The target was a lipoprotein from Flavobacterium.

Target sequence: MKKIFFLLSLLLVLTSCNLDDEPKNEYVLLPVEDVVMPTEFNINEVNPILIKYRRPTTCHLYNGLYYNAEDYTRTVAISFVKLNENNCLDASEEGPYEVYLNFKPTEITTYHFKFWLGVNSDGQDEFLEYDVEVN

Starting binder sequence: NEEDKLEYKAEYEEKEKDGKKYYEGIIIAKYKGLTNFFILKFKDEDRLLKEMLEIIKNLPIIFQ

All structures and effects on binding were predicted computationally, and none was measured experimentally.

## Candidate 1

F37L/I39V altered the binder's third strand, which paired with target Leu65, Tyr67 and Ala69. Phe37 had touched target Tyr27, Tyr66 and Ser79, and Ile39 had touched Tyr66 and Asn68. Predicted binding was enhanced, and this mutant became the parent sequence. Both smaller residues kept the pairing and the Tyr66 contact, and the Val39 backbone hydrogen-bonded to target Asn68. The binder shifted, losing a bond from Thr35 to target Asn63, but the reduced bulk may have seated the strand better.

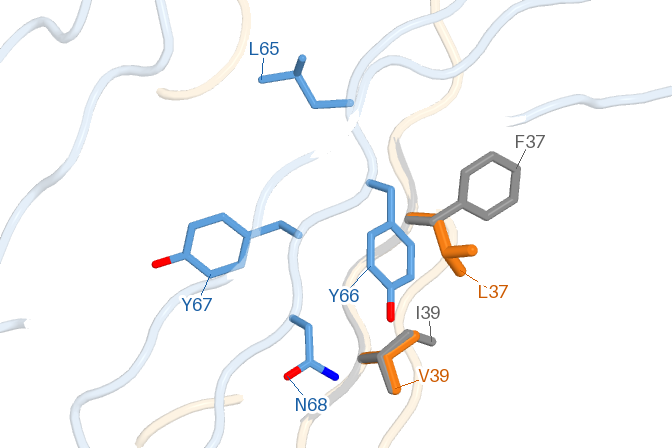
F37L/I39V beside target Leu65 to Asn68, with old side chains gray, new ones orange and target residues blue. The close-ups each come from a single predicted structure, whose polar contacts are dashed; the text follows the consensus of the predictions, so the two can differ.

## Candidate 2

E11V replaced a first-strand glutamate that had no lasting target contact. The change made no clear difference to predicted complex formation and was not kept. Valine likewise formed no stable interaction.

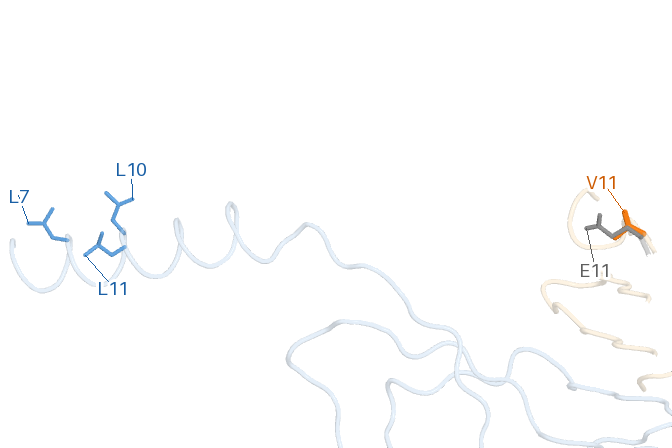
E11V, with target Leu7, Leu10 and Leu11.

## Candidate 3

L49V/I61W altered the binder's helix, where Leu49 lay outside the interface and the Ile61 backbone hydrogen-bonded to target Asn102. The variant was predicted to bind about as well and was set aside. Trp61 kept that bond and rested against target Val46, Asn102 and Lys104, suggesting room for bulk but little benefit from it.

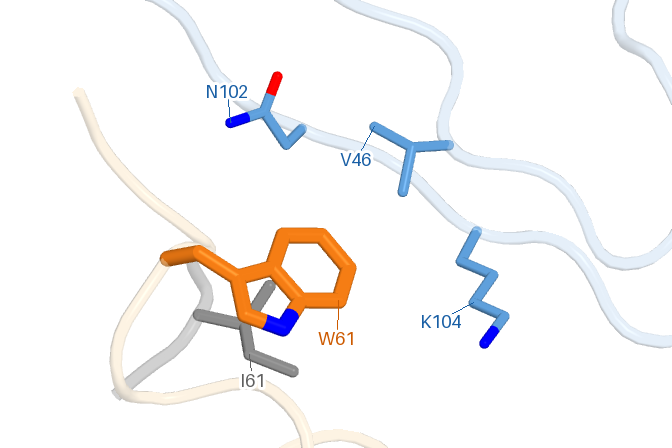
I61W beside target Val46, Asn102 and Lys104.

## Candidate 4

N36D replaced a third-strand asparagine that hydrogen-bonded to the backbone of target Leu65. Predicted binding was preserved, and the parent sequence stood. Aspartate, similar in size and also a hydrogen-bond acceptor, kept the bond, while a shift brought binder Ile61 against target Asn102.

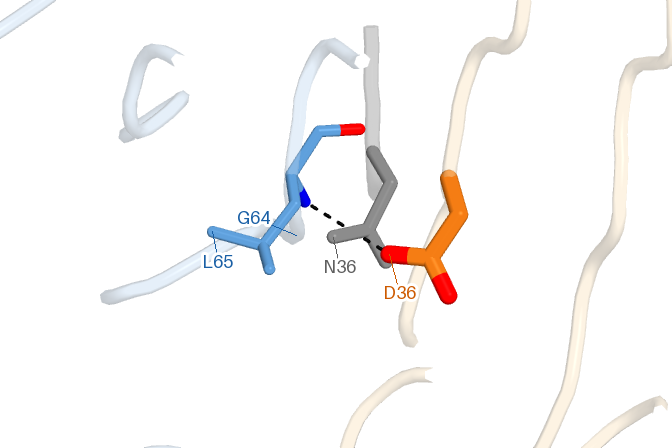
N36D beside target Gly64 and Leu65.

## Candidate 5

K9M/T35S changed Lys9, outside the interface on the first strand, and Thr35, whose backbone paired with target Asn63. Modelled complex formation was essentially unaffected, and neither change was retained. Ser35 maintained the pairing as the binder moved, so the threonine methyl group appeared dispensable.

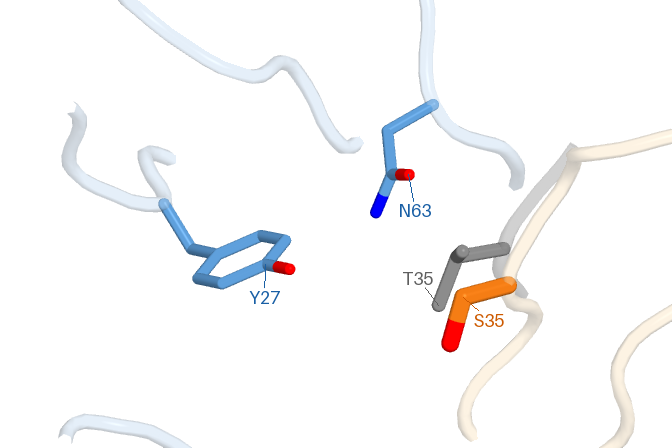
T35S, with target Tyr27 and Asn63.

## Candidate 6

N36K/R47M replaced Asn36, bonded to target Leu65, and the helix residue Arg47. The arginine had formed a salt bridge with target Glu107, bonded to the Asp71 backbone, touched Tyr72 and lain near the like-charged Arg74. The variant was predicted to bind far worse and was discarded. It could not be placed reliably on the target, so no new contacts were available to explain the loss.

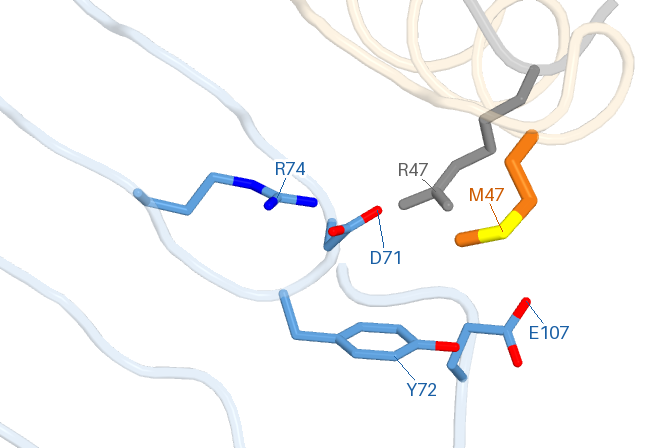
R47M, with target Asp71, Tyr72, Arg74 and Glu107.

## Candidate 7

F38Y/K41E altered the third strand, where Phe38 lay against target Tyr67, and Lys41 paired with target Ala69 and touched Glu70. Computed binding was preserved, and the parent sequence remained. These contacts survived a repositioning that also brought binder Asn36 against target Leu65. Glu41 now sat near a like charge, tolerated perhaps because its backbone pairing persisted.

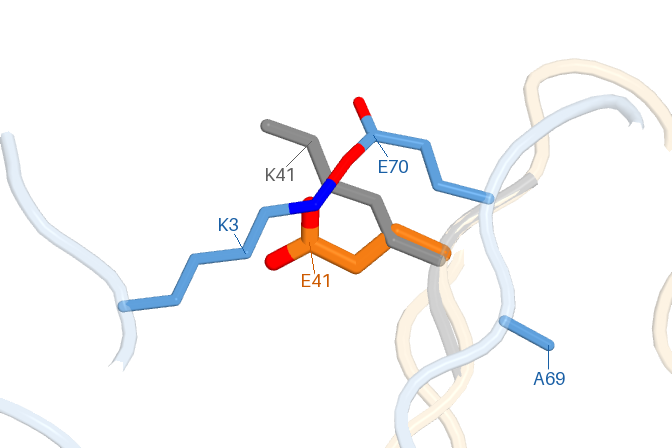
K41E, with target Lys3, Ala69 and Glu70.

## Candidate 8

E14S/R47D replaced Glu14, a first-strand residue outside the interface, and Arg47, which engaged target Asp71, Tyr72 and Glu107. Predicted complex formation showed no clear difference, and neither change was kept. Asp47 had no stable partner, and binder Phe42 lost contact with target Glu70. The arginine's contacts thus seemed dispensable, although separation of binder Glu51 from the like-charged target Glu107 may have compensated.

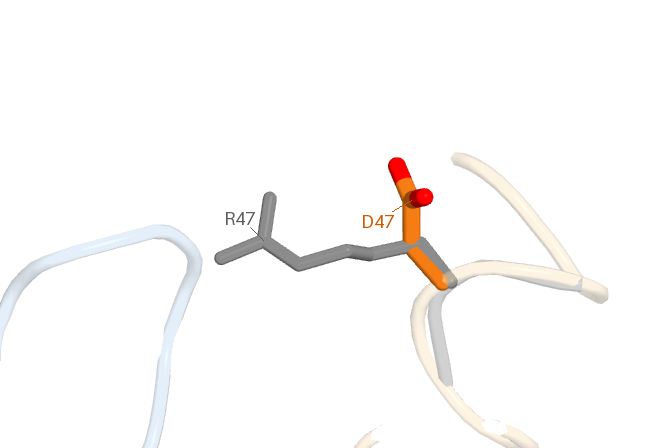
R47D, with no target residue near enough to be drawn.

## Candidate 9

K9E/N36Y changed the noncontacting Lys9 together with Asn36, the partner of the target Leu65 backbone. The variant was predicted to bind worse and was dropped. Tyr36 lay against target Gly64 and Leu65 without the hydrogen bond, and the binder moved. Trading that bond for a bulky ring may have been costly, although the charge reversal at position 9 could have contributed.

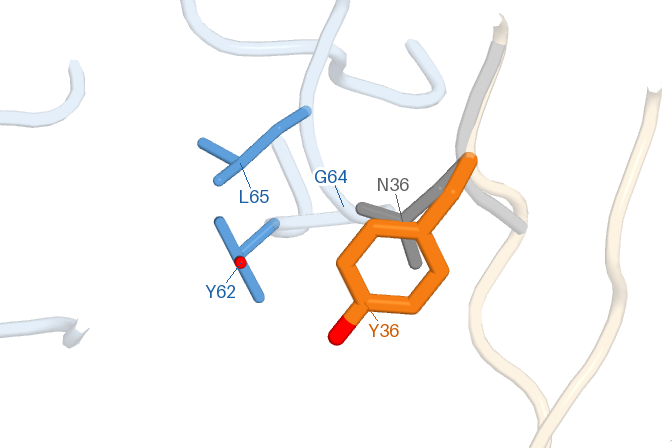
N36Y beside target Tyr62, Gly64 and Leu65.

## Candidate 10

I62Y replaced a helix residue that only grazed target Tyr100, Leu101 and Asn102. Predicted binding was enhanced, and the mutant became the new parent sequence. Binder Tyr62 settled against target Leu101. In the adjusted complex, binder Asn58 hydrogen-bonded to target Lys104 and binder Ile61 pressed against target Asn102. The longer aromatic side chain probably anchored this end of the helix.

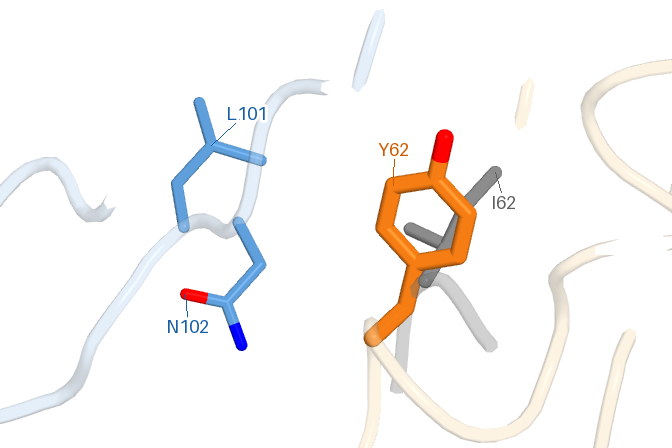
I62Y beside target Leu101 and Asn102.

## Candidate 11

K9D/F38K replaced Lys9, still outside the interface, and Phe38, which rested on target Tyr67. The predicted consequence was a large loss in complex formation, and the changes were rejected. The binder adopted a different orientation, with Lys38 hydrogen-bonded to target Asn68. Loss of aromatic packing was a plausible cause, but its effect was not separated from that of Asp9.

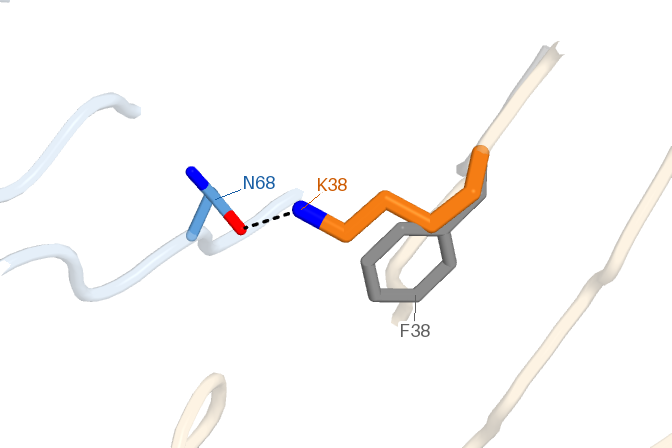
F38K beside target Asn68.

## Candidate 12

R47K replaced the arginine that contacted target Asp71, Tyr72 and Glu107. The variant was predicted to bind about as well and was not adopted. Lysine retained only the Glu107 salt bridge, again suggesting that the arginine's wider network contributed little.

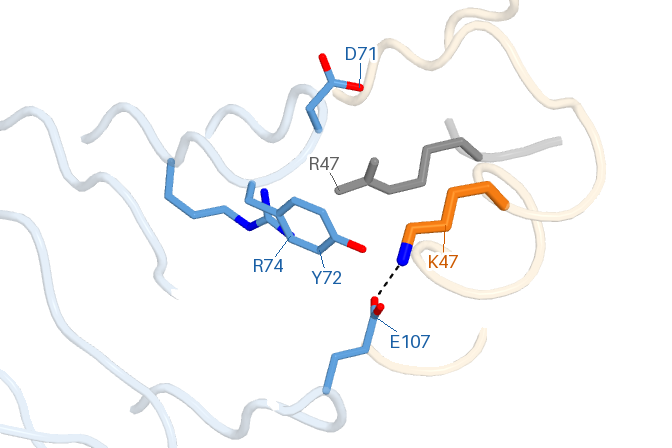
R47K, with target Asp71, Tyr72, Arg74 and Glu107.

## Candidate 13

K30N/R47K combined the same arginine replacement with a change at Lys30, a noncontacting second-strand residue. Modelled binding was preserved, and the parent sequence stood. In a shifted complex, Lys47 bridged to target Glu107 and hydrogen-bonded to Tyr72, while Asn30 stayed out of the interface, consistent with both positions being permissive.

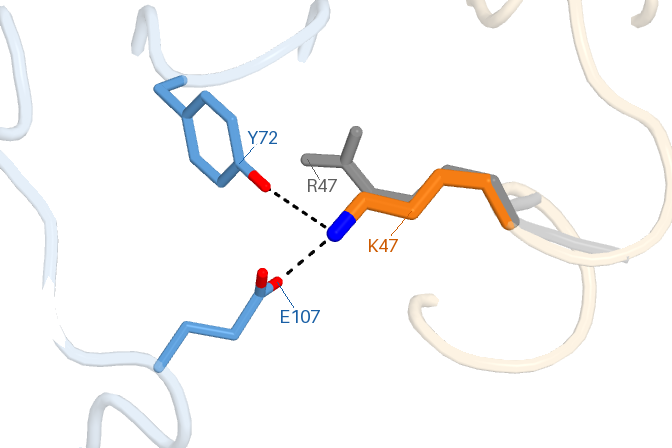
R47K beside target Tyr72 and Glu107.

## Candidate 14

E13Q/I61V changed the noncontacting first-strand Glu13 and shortened Ile61, which touched target Val46 and Asn102. A loss in complex formation was predicted, and neither change was kept. Although the binder moved, Val61 retained the same partners and Gln13 gained none, so the contacts did not explain the result.

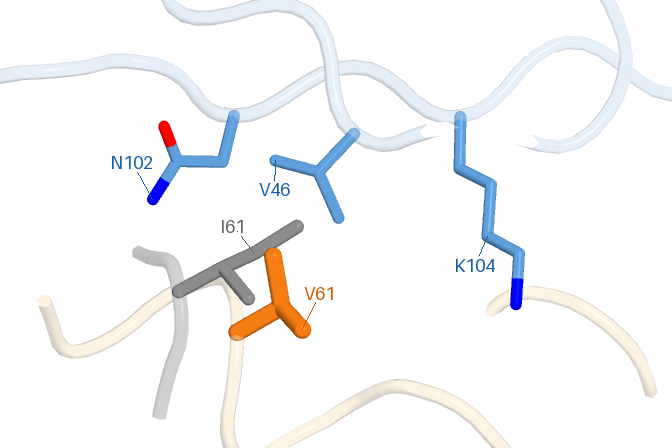
I61V, with target Val46, Asn102 and Lys104.

## Candidate 15

Y62E replaced the binder tyrosine that lay against target Leu101. The variant was predicted to bind far worse and was discarded. In the shifted complex, the Glu62 backbone bonded to target Asn102, but the Leu101 packing disappeared. A carboxylate was probably poorly suited to this nonpolar spot.

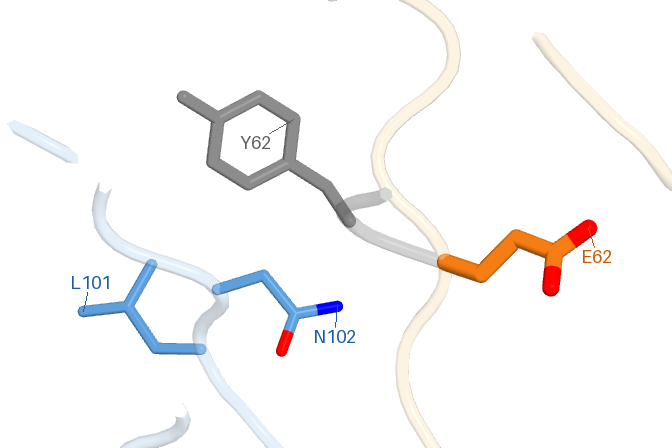
Y62E beside target Leu101 and Asn102.

## Candidate 16

Q64T changed the binder's terminal glutamine, which brushed target Tyr100 and Asn102. Predicted binding was preserved, and the change was not retained. Thr64 touched target Tyr100 and hydrogen-bonded to its backbone, interactions perhaps worth little at a flexible chain end.

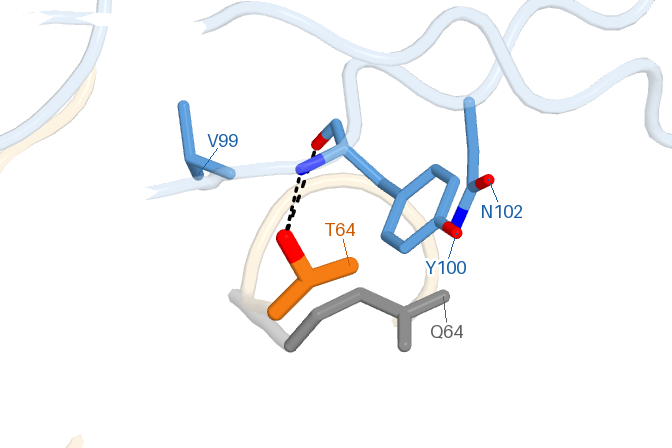
Q64T, with target Val99, Tyr100 and Asn102.

## Candidate 17

E11M replaced Glu11, which lacked a stable target partner. No clear difference in complex formation was predicted, and the parent sequence remained. Like valine, methionine formed no persistent contact, which probably explained the tolerance.

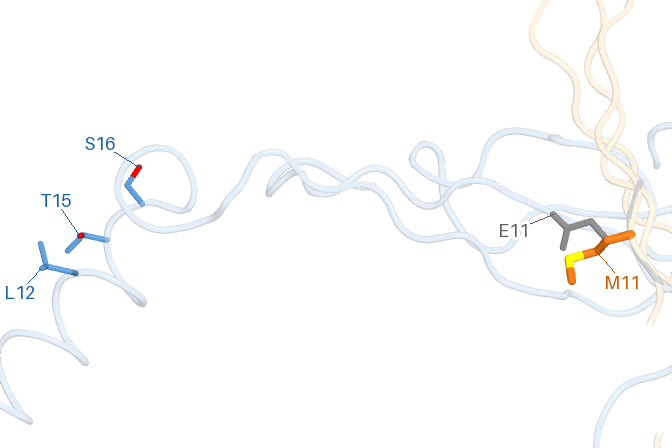
E11M, with target Leu12, Thr15 and Ser16.

## Candidate 18

F42Q/Y62L replaced third-strand Phe42, which covered target Ala69, Glu70 and Asp71, and binder Tyr62, which touched target Leu101. The variant was predicted to bind far worse and was rejected. Gln42 merely skimmed target Asp71, as Leu62 did Tyr100 and Asn102. Binder Ile61 lost its packing against target Asn102, and binder Arg47 exchanged its hydrogen bond to target Asp71 for a salt bridge. Removal of either ring, or both, could have been responsible.

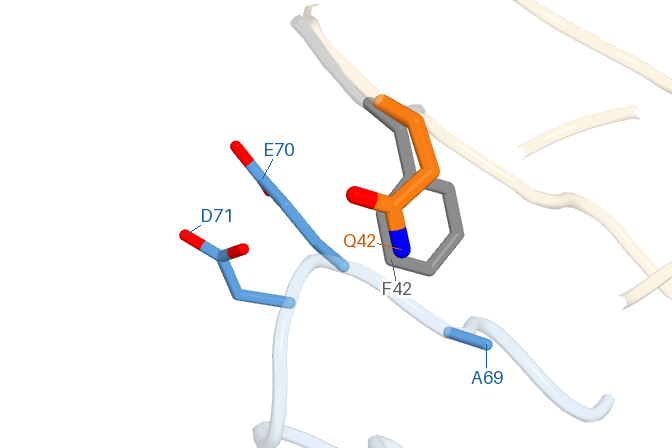
F42Q, with target Ala69, Glu70 and Asp71.

## Candidate 19

N58Q/Q64M changed Asn58, hydrogen-bonded to target Lys104, and Gln64, loosely adjacent to target Tyr100 and Asn102. Computed binding was preserved, and neither change was adopted. Gln58 lay along target Lys104 and bonded to its backbone, apparently an even exchange, while Met64 only grazed target Asn102.

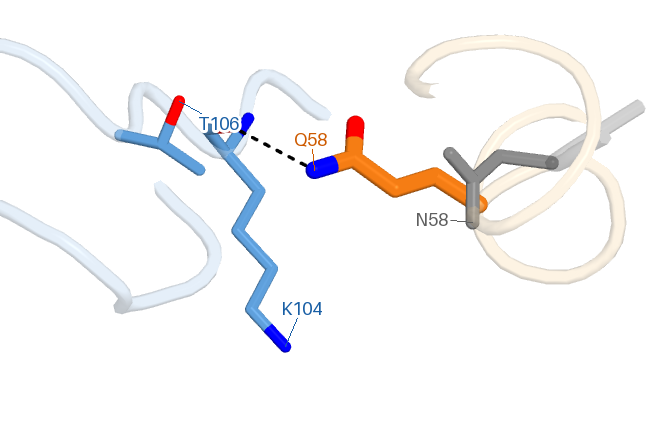
N58Q, with target Lys104 and Thr106.

## Final design and target preferences

The best design was candidate 10, carrying F37L/I39V/I62Y, with predicted binding far better than that of the starting binder.

Final sequence: NEEDKLEYKAEYEEKEKDGKKYYEGIIIAKYKGLTNLFVLKFKDEDRLLKEMLEIIKNLPIYFQ

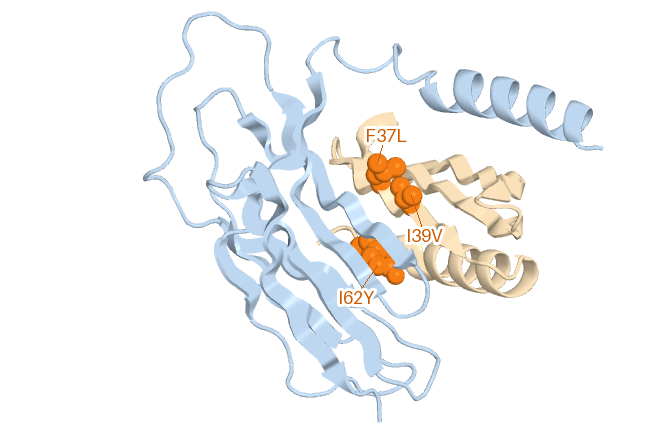
The final complex, with the target pale blue, the binder pale orange and side chains differing from the start as orange spheres.

The predictions favored a binder strand, residues 34 to 42, paired through its backbone with target Asn63 to Ala69. Along it, they favored a small hydrogen-bonding Asn or Asp at 36, the compact combination of Leu37 and Val39 against target Tyr66, Phe or Tyr at 38 against target Tyr67, and Phe42 over target Ala69 to Asp71.

On the helix, the clearest preference was for Tyr62 against target Leu101. Nearby, Ile or Trp suited binder position 61, and Asn or Gln at 58 reached target Lys104. Binder Glu51 formed a salt bridge with target Arg74 but was never varied. Binder positions 11 and 64 tolerated substitution, as did 47 with Lys or Asp.

The predictions argued most directly against glutamate at binder position 62. With less certainty, because the changes came in pairs, they also disfavored Lys or Tyr at 36, loss of the rings at 38 and 42, Val at 61, Leu at 62 and an acidic residue at 9.